# Side-chain changes in a minibinder for a baseplate protein

The target is a baseplate J/gp47 family protein from Clostridioides.

Target sequence: MDELLDQTFGDTASYYYLEKRCKERGITPLEATNTIAKGVFNIDIPIDSRFNLGEYNYVAIERISEGIYKMKCETAGPIFELGQLIPIEYIDKLETAELTEILINGEDEESEDSLRQRYYDSLNSQSFGG

Starting binder sequence: NQQAEIAKLIKKIKFLAKAMKHYKQRMASHGSSARGKVWRKMNRENYNELLRQYKKAKRELAKLQ

Predicted complex (target, then binder):
Amino acid sequence: MDELLDQTFGDTASYYYLEKRCKERGITPLEATNTIAKGVFNIDIPIDSRFNLGEYNYVAIERISEGIYKMKCETAGPIFELGQLIPIEYIDKLETAELTEILINGEDEESEDSLRQRYYDSLNSQSFGG
Amino acid sequence: NQQAEIAKLIKKIKFLAKAMKHYKQRMASHGSSARGKVWRKMNRENYNELLRQYKKAKRELAKLQ
């Protein structure tokens, strides 16, 4: 029983050592990132105004041009849904709001398998003269 | 003028009430799973923010009438 439990938890202990070995080579786990998407509105809107689409809220962070804004998803990771945005505040004269395009999709935090692969790749590409 | 401000407040209150109804309905729509809890929490937060704005707008309107 103890041997089976050790094998079951071996990946947890191995991740700790993997991260330590990665750090020694200047490799750190990639952090989660947030999606930036394009929002299209019938009028200009305030920076920092917030909207909902599906499971996520979005905040206007930058005006691209009249009625067109970079919208940051408030939740890290990728998104897959575009469509009608619903304001979380009143914006006078706003009639249409739509998330139309993913500009930079977000990414989840790097998995152990991905980190392990990057570690092994670094070993294969490294010169080891001394 | 005061009439234009009253009209704007009425329009704002109508929008806020409609938006609050939307999020209230979404709070009722999912089961007890962990994903359902996250969904309901987000919708509750959005509802509460709109409710704050709604109450403020109602007080402002009452002062003008």

All structures and binding effects described here are predicted by computation, and none has been measured.

## 1. F15->M, H22->Q, W39->Q and M42->Q

On the binder's first helix, F15 rests against target P87, E89 and Y90, and H22 against target I86. On its second, W39 covers target G54 and E55, and M42 meets target E55, Y56 and N57.

With all four changed, binding is predicted to deteriorate versus the starting design. M15 loses target E89, and Q42 keeps only target N57. Thinner packing may outweigh new hydrogen bonds from binder Y23 to the target backbone, but no single change can be blamed.

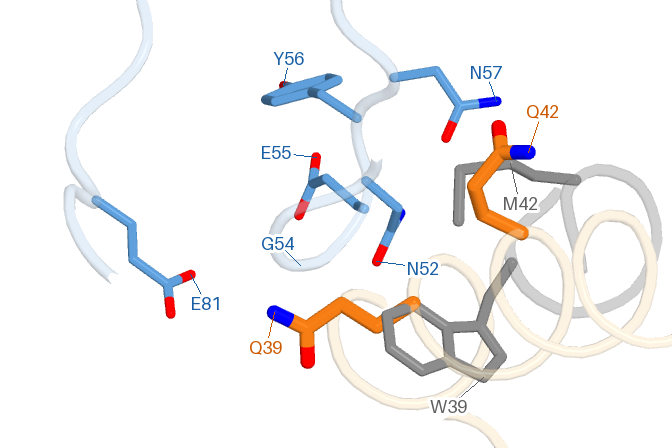
M42->Q and W39->Q near target G54, E55, Y56 and N57, with old side chains gray, new ones orange and target residues blue. Each close-up shows one of several predicted models, with close polar atoms joined by dashes; the text follows the consensus of the predictions, so the two can differ.

## 2. H22->Q

This candidate changes only binder H22, whose ring lies against target I86.

The variant is a keeper, predicted to bind better. Q22 still touches target I86, and the differences lie nearby: binder Y23 gains a hydrogen bond to that residue's backbone, binder L16 reaches target Y90, and binder F15 trades target E89 for L94. Glutamine may let the helix settle more favorably, although binder R26 loses its bond to target G54.

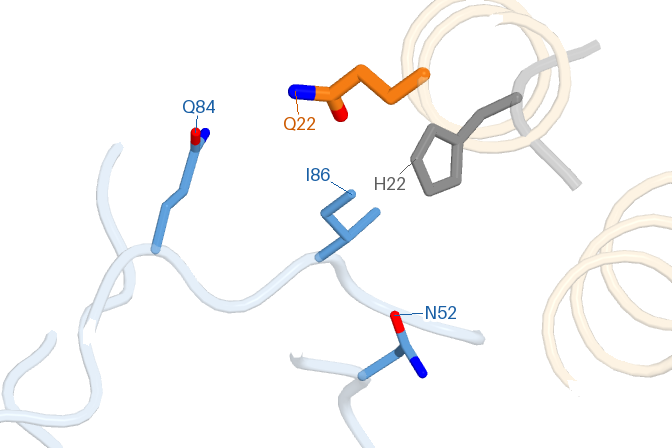
H22->Q beside target N52, Q84 and I86.

## 3. F15->H, Q22->M, Y23->F and N46->G

Binder F15 touches target P87, Y90 and L94, and Q22 touches target I86. Binder Y23 lies against target N52 and I86 and hydrogen-bonds to the backbone of I86 and P87. Binder N46 bonds to target N57 and contacts I88.

Relative to the best design so far, this candidate is expected to bind far worse. It has no reliable modelled position on the target. Removing the tyrosine hydroxyl and asparagine amide plausibly costs hydrogen bonds, and glycine may loosen the second helix.

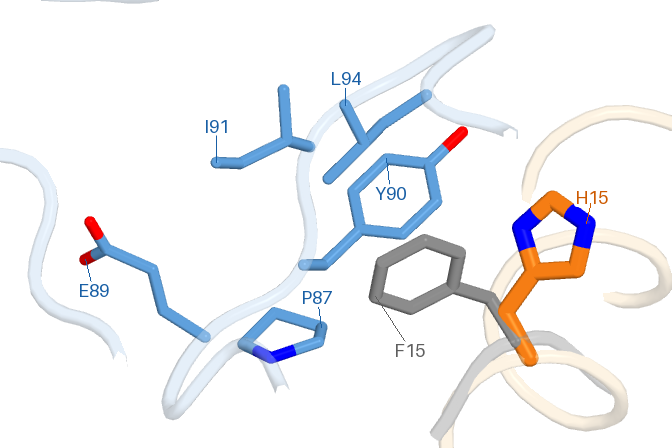
F15->H, laid onto the earlier design's pose, near target P87, Y90 and L94.

## 4. A19->R

Binder A19, on the first helix, only grazes target I86 and P87.

With arginine there, predicted binding deteriorates sharply versus the best design so far. R19 contacts target I86, but binder F15, L16 and L50 lose target L94, Y90 and E89, respectively. A long, charged side chain probably fits poorly against this nonpolar patch and displaces its neighbors.

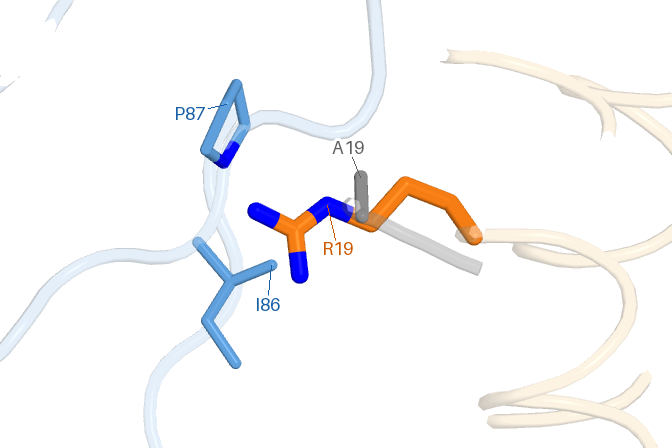
A19->R facing target I86 and P87.

## 5. K11->N, K12->L, R35->Y and Q53->M

Binder K11 and R35 form salt bridges with target D92 and E55, respectively, and binder K12 lies along target Y90. Binder Q53 touches target E89 and hydrogen-bonds to the backbone of I88 and Y90.

The variant is dropped, as it is predicted to bind far worse. No dependable bound arrangement emerges. The replacements can supply neither the salt bridges nor the glutamine's hydrogen bonds, which may together explain the loss.

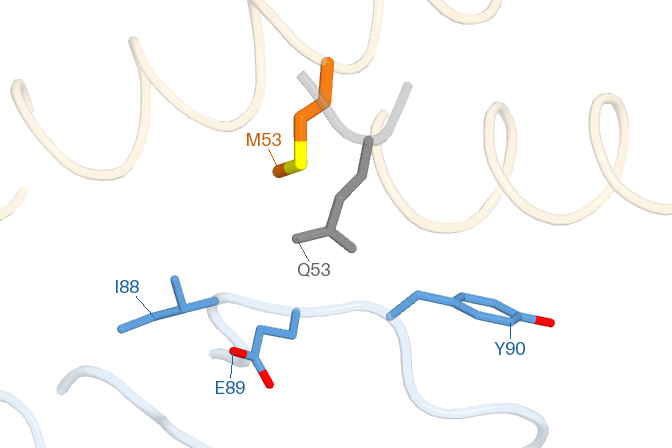
Q53->M beside target I88, E89 and Y90.

## 6. Y23->W

Tryptophan replaces the binder tyrosine whose hydroxyl bonds to the backbone of target I86 and P87.

Relative to the best design so far, Y23->W is expected to bind far worse. W23 still contacts target N52 and I86, but the hydrogen bonds disappear, and binder L50 loses target E89. Packing without a polar link seems insufficient here.

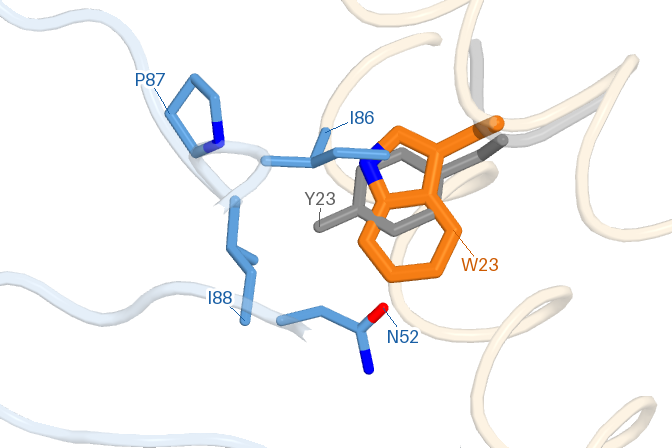
Y23->W among target N52, I86, P87 and I88.

## 7. V38->R

Binder V38, on the second helix, makes no lasting contact with the target.

With arginine, predicted binding improves over the best design so far, and the change is carried forward. R38 lies against target E55 and forms a salt bridge with it. Its length and positive charge probably let it engage an acidic group beyond valine's reach.

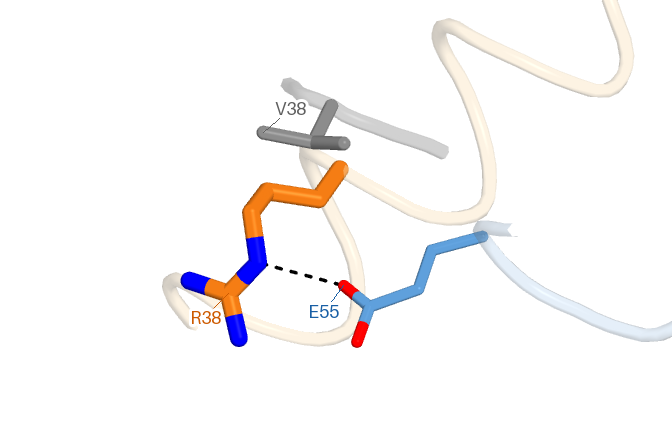
V38->R next to target E55.

## 8. Y23->G

This change removes the binder side chain that spans target N52 and I86 and bonds to the target backbone.

The Y23->G variant is discarded, with far weaker predicted binding. G23 merely brushes target I86. Lost packing and hydrogen bonding are the likely causes, and glycine's flexibility may also destabilize the helix.

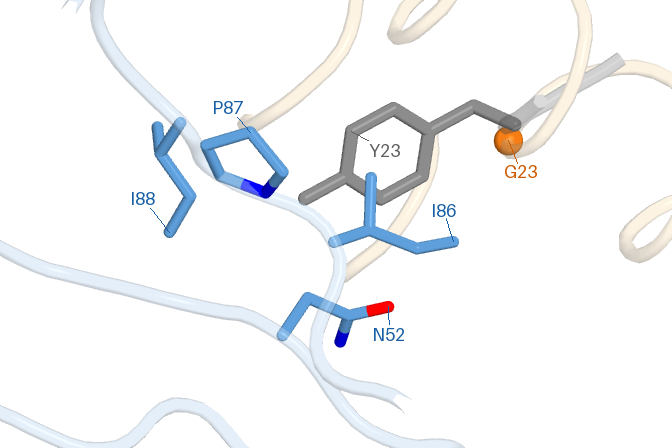
Y23->G opposite target N52, I86, P87 and I88.

## 9. F15->K

The ring of binder F15 now nestles among target P87, Y90, I91 and L94.

Relative to the best design so far, F15->K is predicted to bind worse. K15 keeps target Y90, hydrogen-bonds to the backbone of L94 and forms a salt bridge with E95. These polar gains apparently fail to repay the ring's packing in a largely hydrophobic loop.

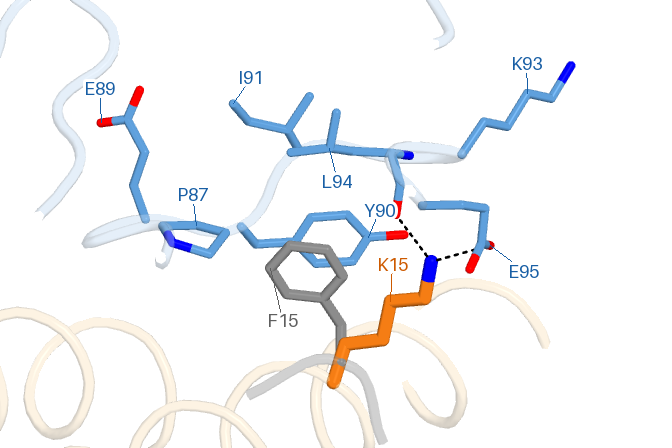
F15->K near target P87, Y90, L94 and E95.

## 10. K11->R, K12->R, Y23->F and M42->E

Binder K11 pairs with target D92, K12 touches target Y90, Y23 bonds to the target backbone, and M42 meets target E55 and N57.

Computed binding deteriorates greatly versus the best design so far. Both arginines preserve the lysines' contacts. F23 keeps its packing but cannot hydrogen-bond, and E42 scarcely reaches target E55. The missing hydroxyl and repulsion between the glutamates are both plausible causes.

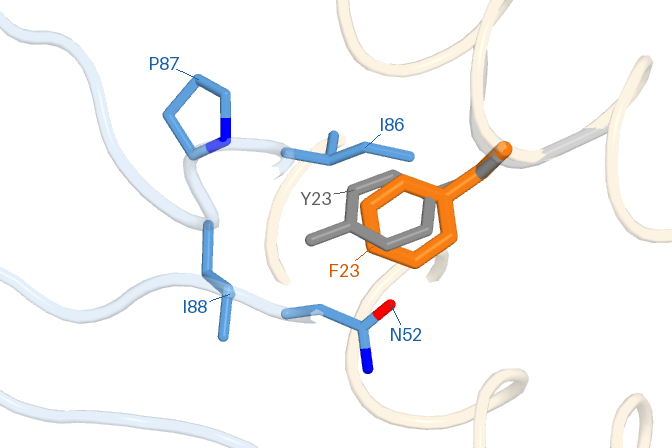
Y23->F beside target N52, I86, P87 and I88.

## 11. K11->R, F15->M, Y23->M and R38->H

Binder K11 and R38 pair with target D92 and E55, while the F15 and Y23 rings lie along the target loop from I86 to L94.

This variant is dropped because its modelled binding is far worse. R11 keeps its salt bridge, but M15 loses target I91 and L94, M23 makes no hydrogen bonds, and H38 touches target E55 without a salt bridge. Any of these losses could contribute.

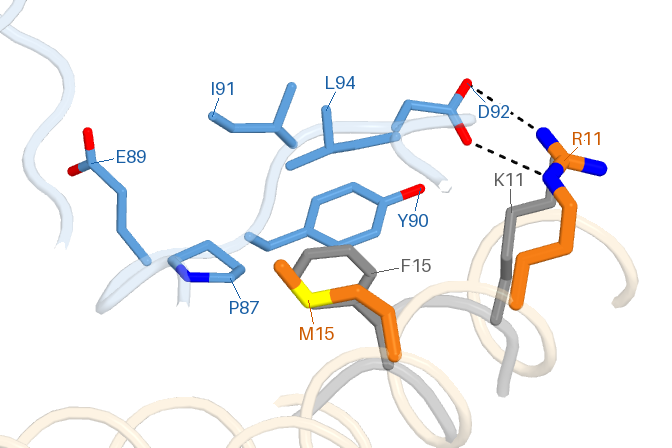
F15->M and K11->R near target P87, Y90, D92 and L94.

## 12. M42->T

Binder M42 stretches across target E55 and N57.

Relative to the best design so far, M42->T is expected to bind about the same, and it is not adopted. T42 gives up target N57 but still touches E55 and hydrogen-bonds to its backbone. The new bond may offset the shorter reach.

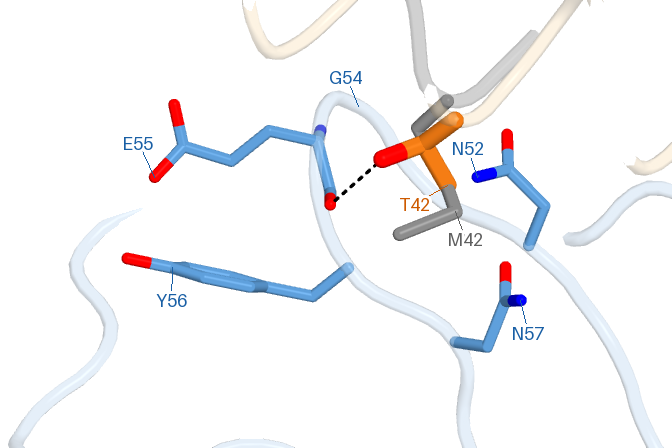
M42->T facing target E55, Y56 and N57.

## 13. Y23->Q

A flexible amide replaces binder Y23, which touches target N52 and I86 and bonds to the backbone of I86 and P87.

Predicted binding holds steady versus the best design so far, which retains tyrosine. Q23 contacts target I86 and hydrogen-bonds to N52. Tryptophan, glycine, phenylalanine and methionine show no hydrogen bond here, so the position seems to need packing plus a polar link, though the partner can vary.

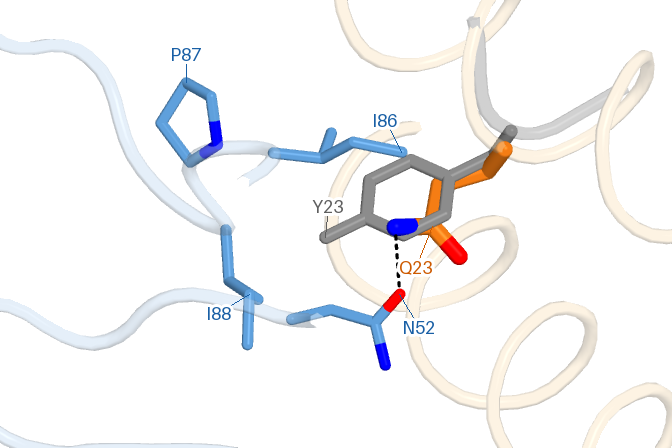
Y23->Q among target N52, I86, P87 and I88.

## 14. K11->R, H30->Y, W39->R and M42->Q

Binder K11 pairs with target D92, and H30, in the binder's loop, has no persistent contact. Binder W39 touches target G54, and M42 touches target E55 and N57.

The variant is predicted to bind better, and all four changes are kept. R39 lies over target G54 and E55 and forms a salt bridge with E81. R11 and Q42 preserve the earlier contacts, Y30 grazes target G54, and binder N43 gains a hydrogen bond to target N52. The added charge pair is an attractive explanation, but no candidate isolates it.

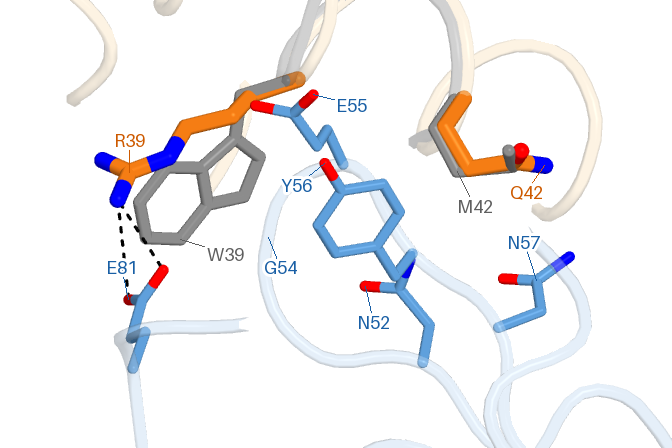
M42->Q and W39->R near target G54, E55, N57 and E81.

## 15. R35->K

Binder R35, on the second helix, now has only glancing contact with target E55.

Relative to the best design so far, R35->K is predicted to bind about equally, and arginine stays. K35 likewise skims target E55, and binder Q53 picks up target E89. Keeping the charge at a marginal contact probably alters little.

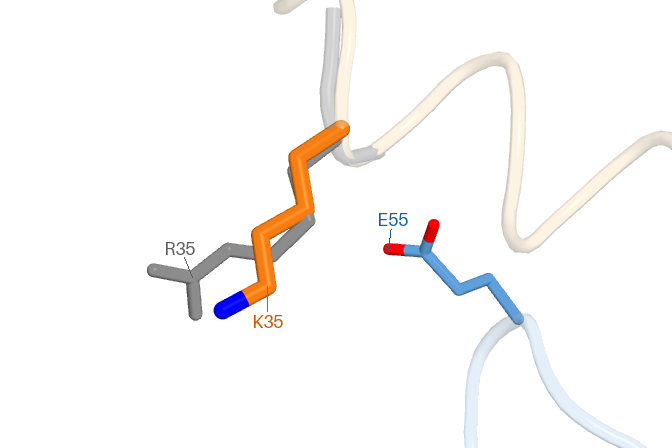
R35->K next to target E55.

## 16. R26->M

Binder R26, on the first helix, hydrogen-bonds to the backbone of target Q84 and leans on I86.

The R26->M variant brings no predicted gain or loss and is set aside. M26 loses the bond and hardly meets target I86, while binder Q53 gains target E89. The arginine's contacts appear to be dispensable.

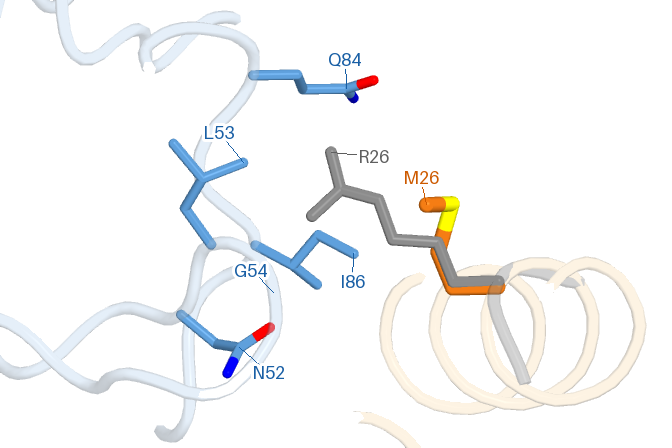
R26->M near target N52, Q84 and I86.

## 17. K12->L, F15->W, A19->T and N43->D

Binder K12 touches target Y90, F15 sits among target P87, Y90, I91 and L94, and A19 grazes target I86 and P87. Binder N43 hydrogen-bonds to target N52 and the backbone of G54.

Predicted binding deteriorates versus the best design so far. L12 and T19 keep similar contacts, but W15 trades target I91 and L94 for E89, and D43 loses its hydrogen bonds. The salt bridge of binder R11 and the backbone bonds of binder Y23 also vanish. Added bulk may shift the first helix, and aspartate lacks asparagine's donor group, but these effects cannot be separated.

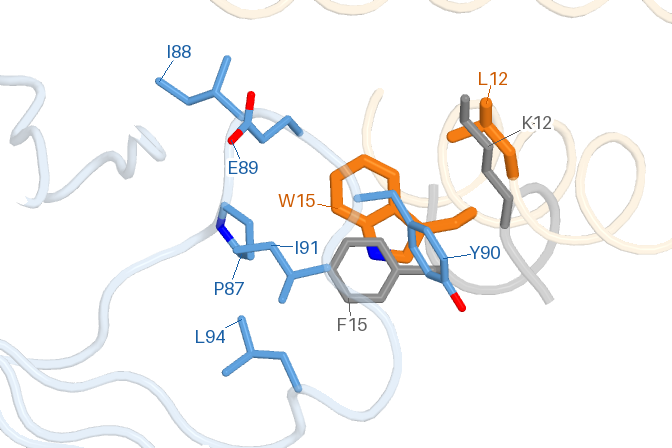
F15->W and K12->L beside target P87, E89, Y90 and L94.

## The resulting design and what the target favors

The best design overall is candidate 14, predicted to bind far better than the start. It carries K11->R, H22->Q, H30->Y, V38->R, W39->R and M42->Q.

Final binder sequence: NQQAEIAKLIRKIKFLAKAMKQYKQRMASYGSSARGKRRRKQNRENYNELLRQYKKAKRELAKLQ

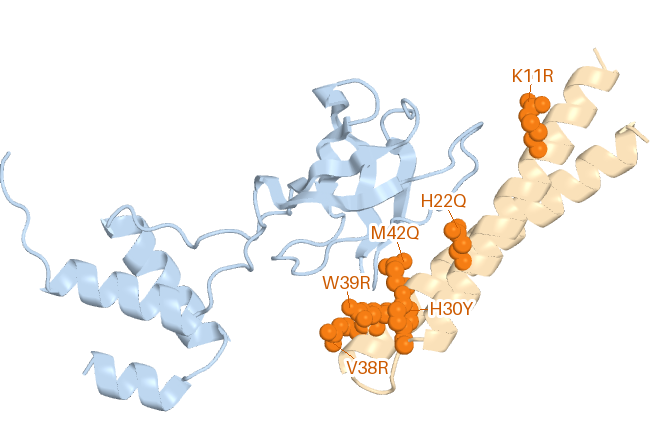
The whole final complex, with the target pale blue, the binder pale orange and side chains that differ from the start as orange spheres.

On the binder's first helix, the predictions favor a close fit to the target loop from I86 to L94. That means phenylalanine at 15, a small residue at 19, glutamine at 22, and a side chain at 23 that both packs and hydrogen-bonds, as tyrosine and glutamine do.

They also favor positive charges facing the target's acidic residues: lysine or arginine at binder position 11 for D92, arginine at 38 for E55 and, less certainly, arginine at 39 for E81. Binder N43, N46 and Q53 supply amide hydrogen bonds, and E49 and L50 rest against target I88, though none is tested alone. Positions 26, 35 and 42 tolerate the single changes tried.

The predictions argue against a long, charged side chain at 19, a residue at 23 that makes no hydrogen bond, and exchanging the ring at 15 for a charge, even when that charge finds a partner.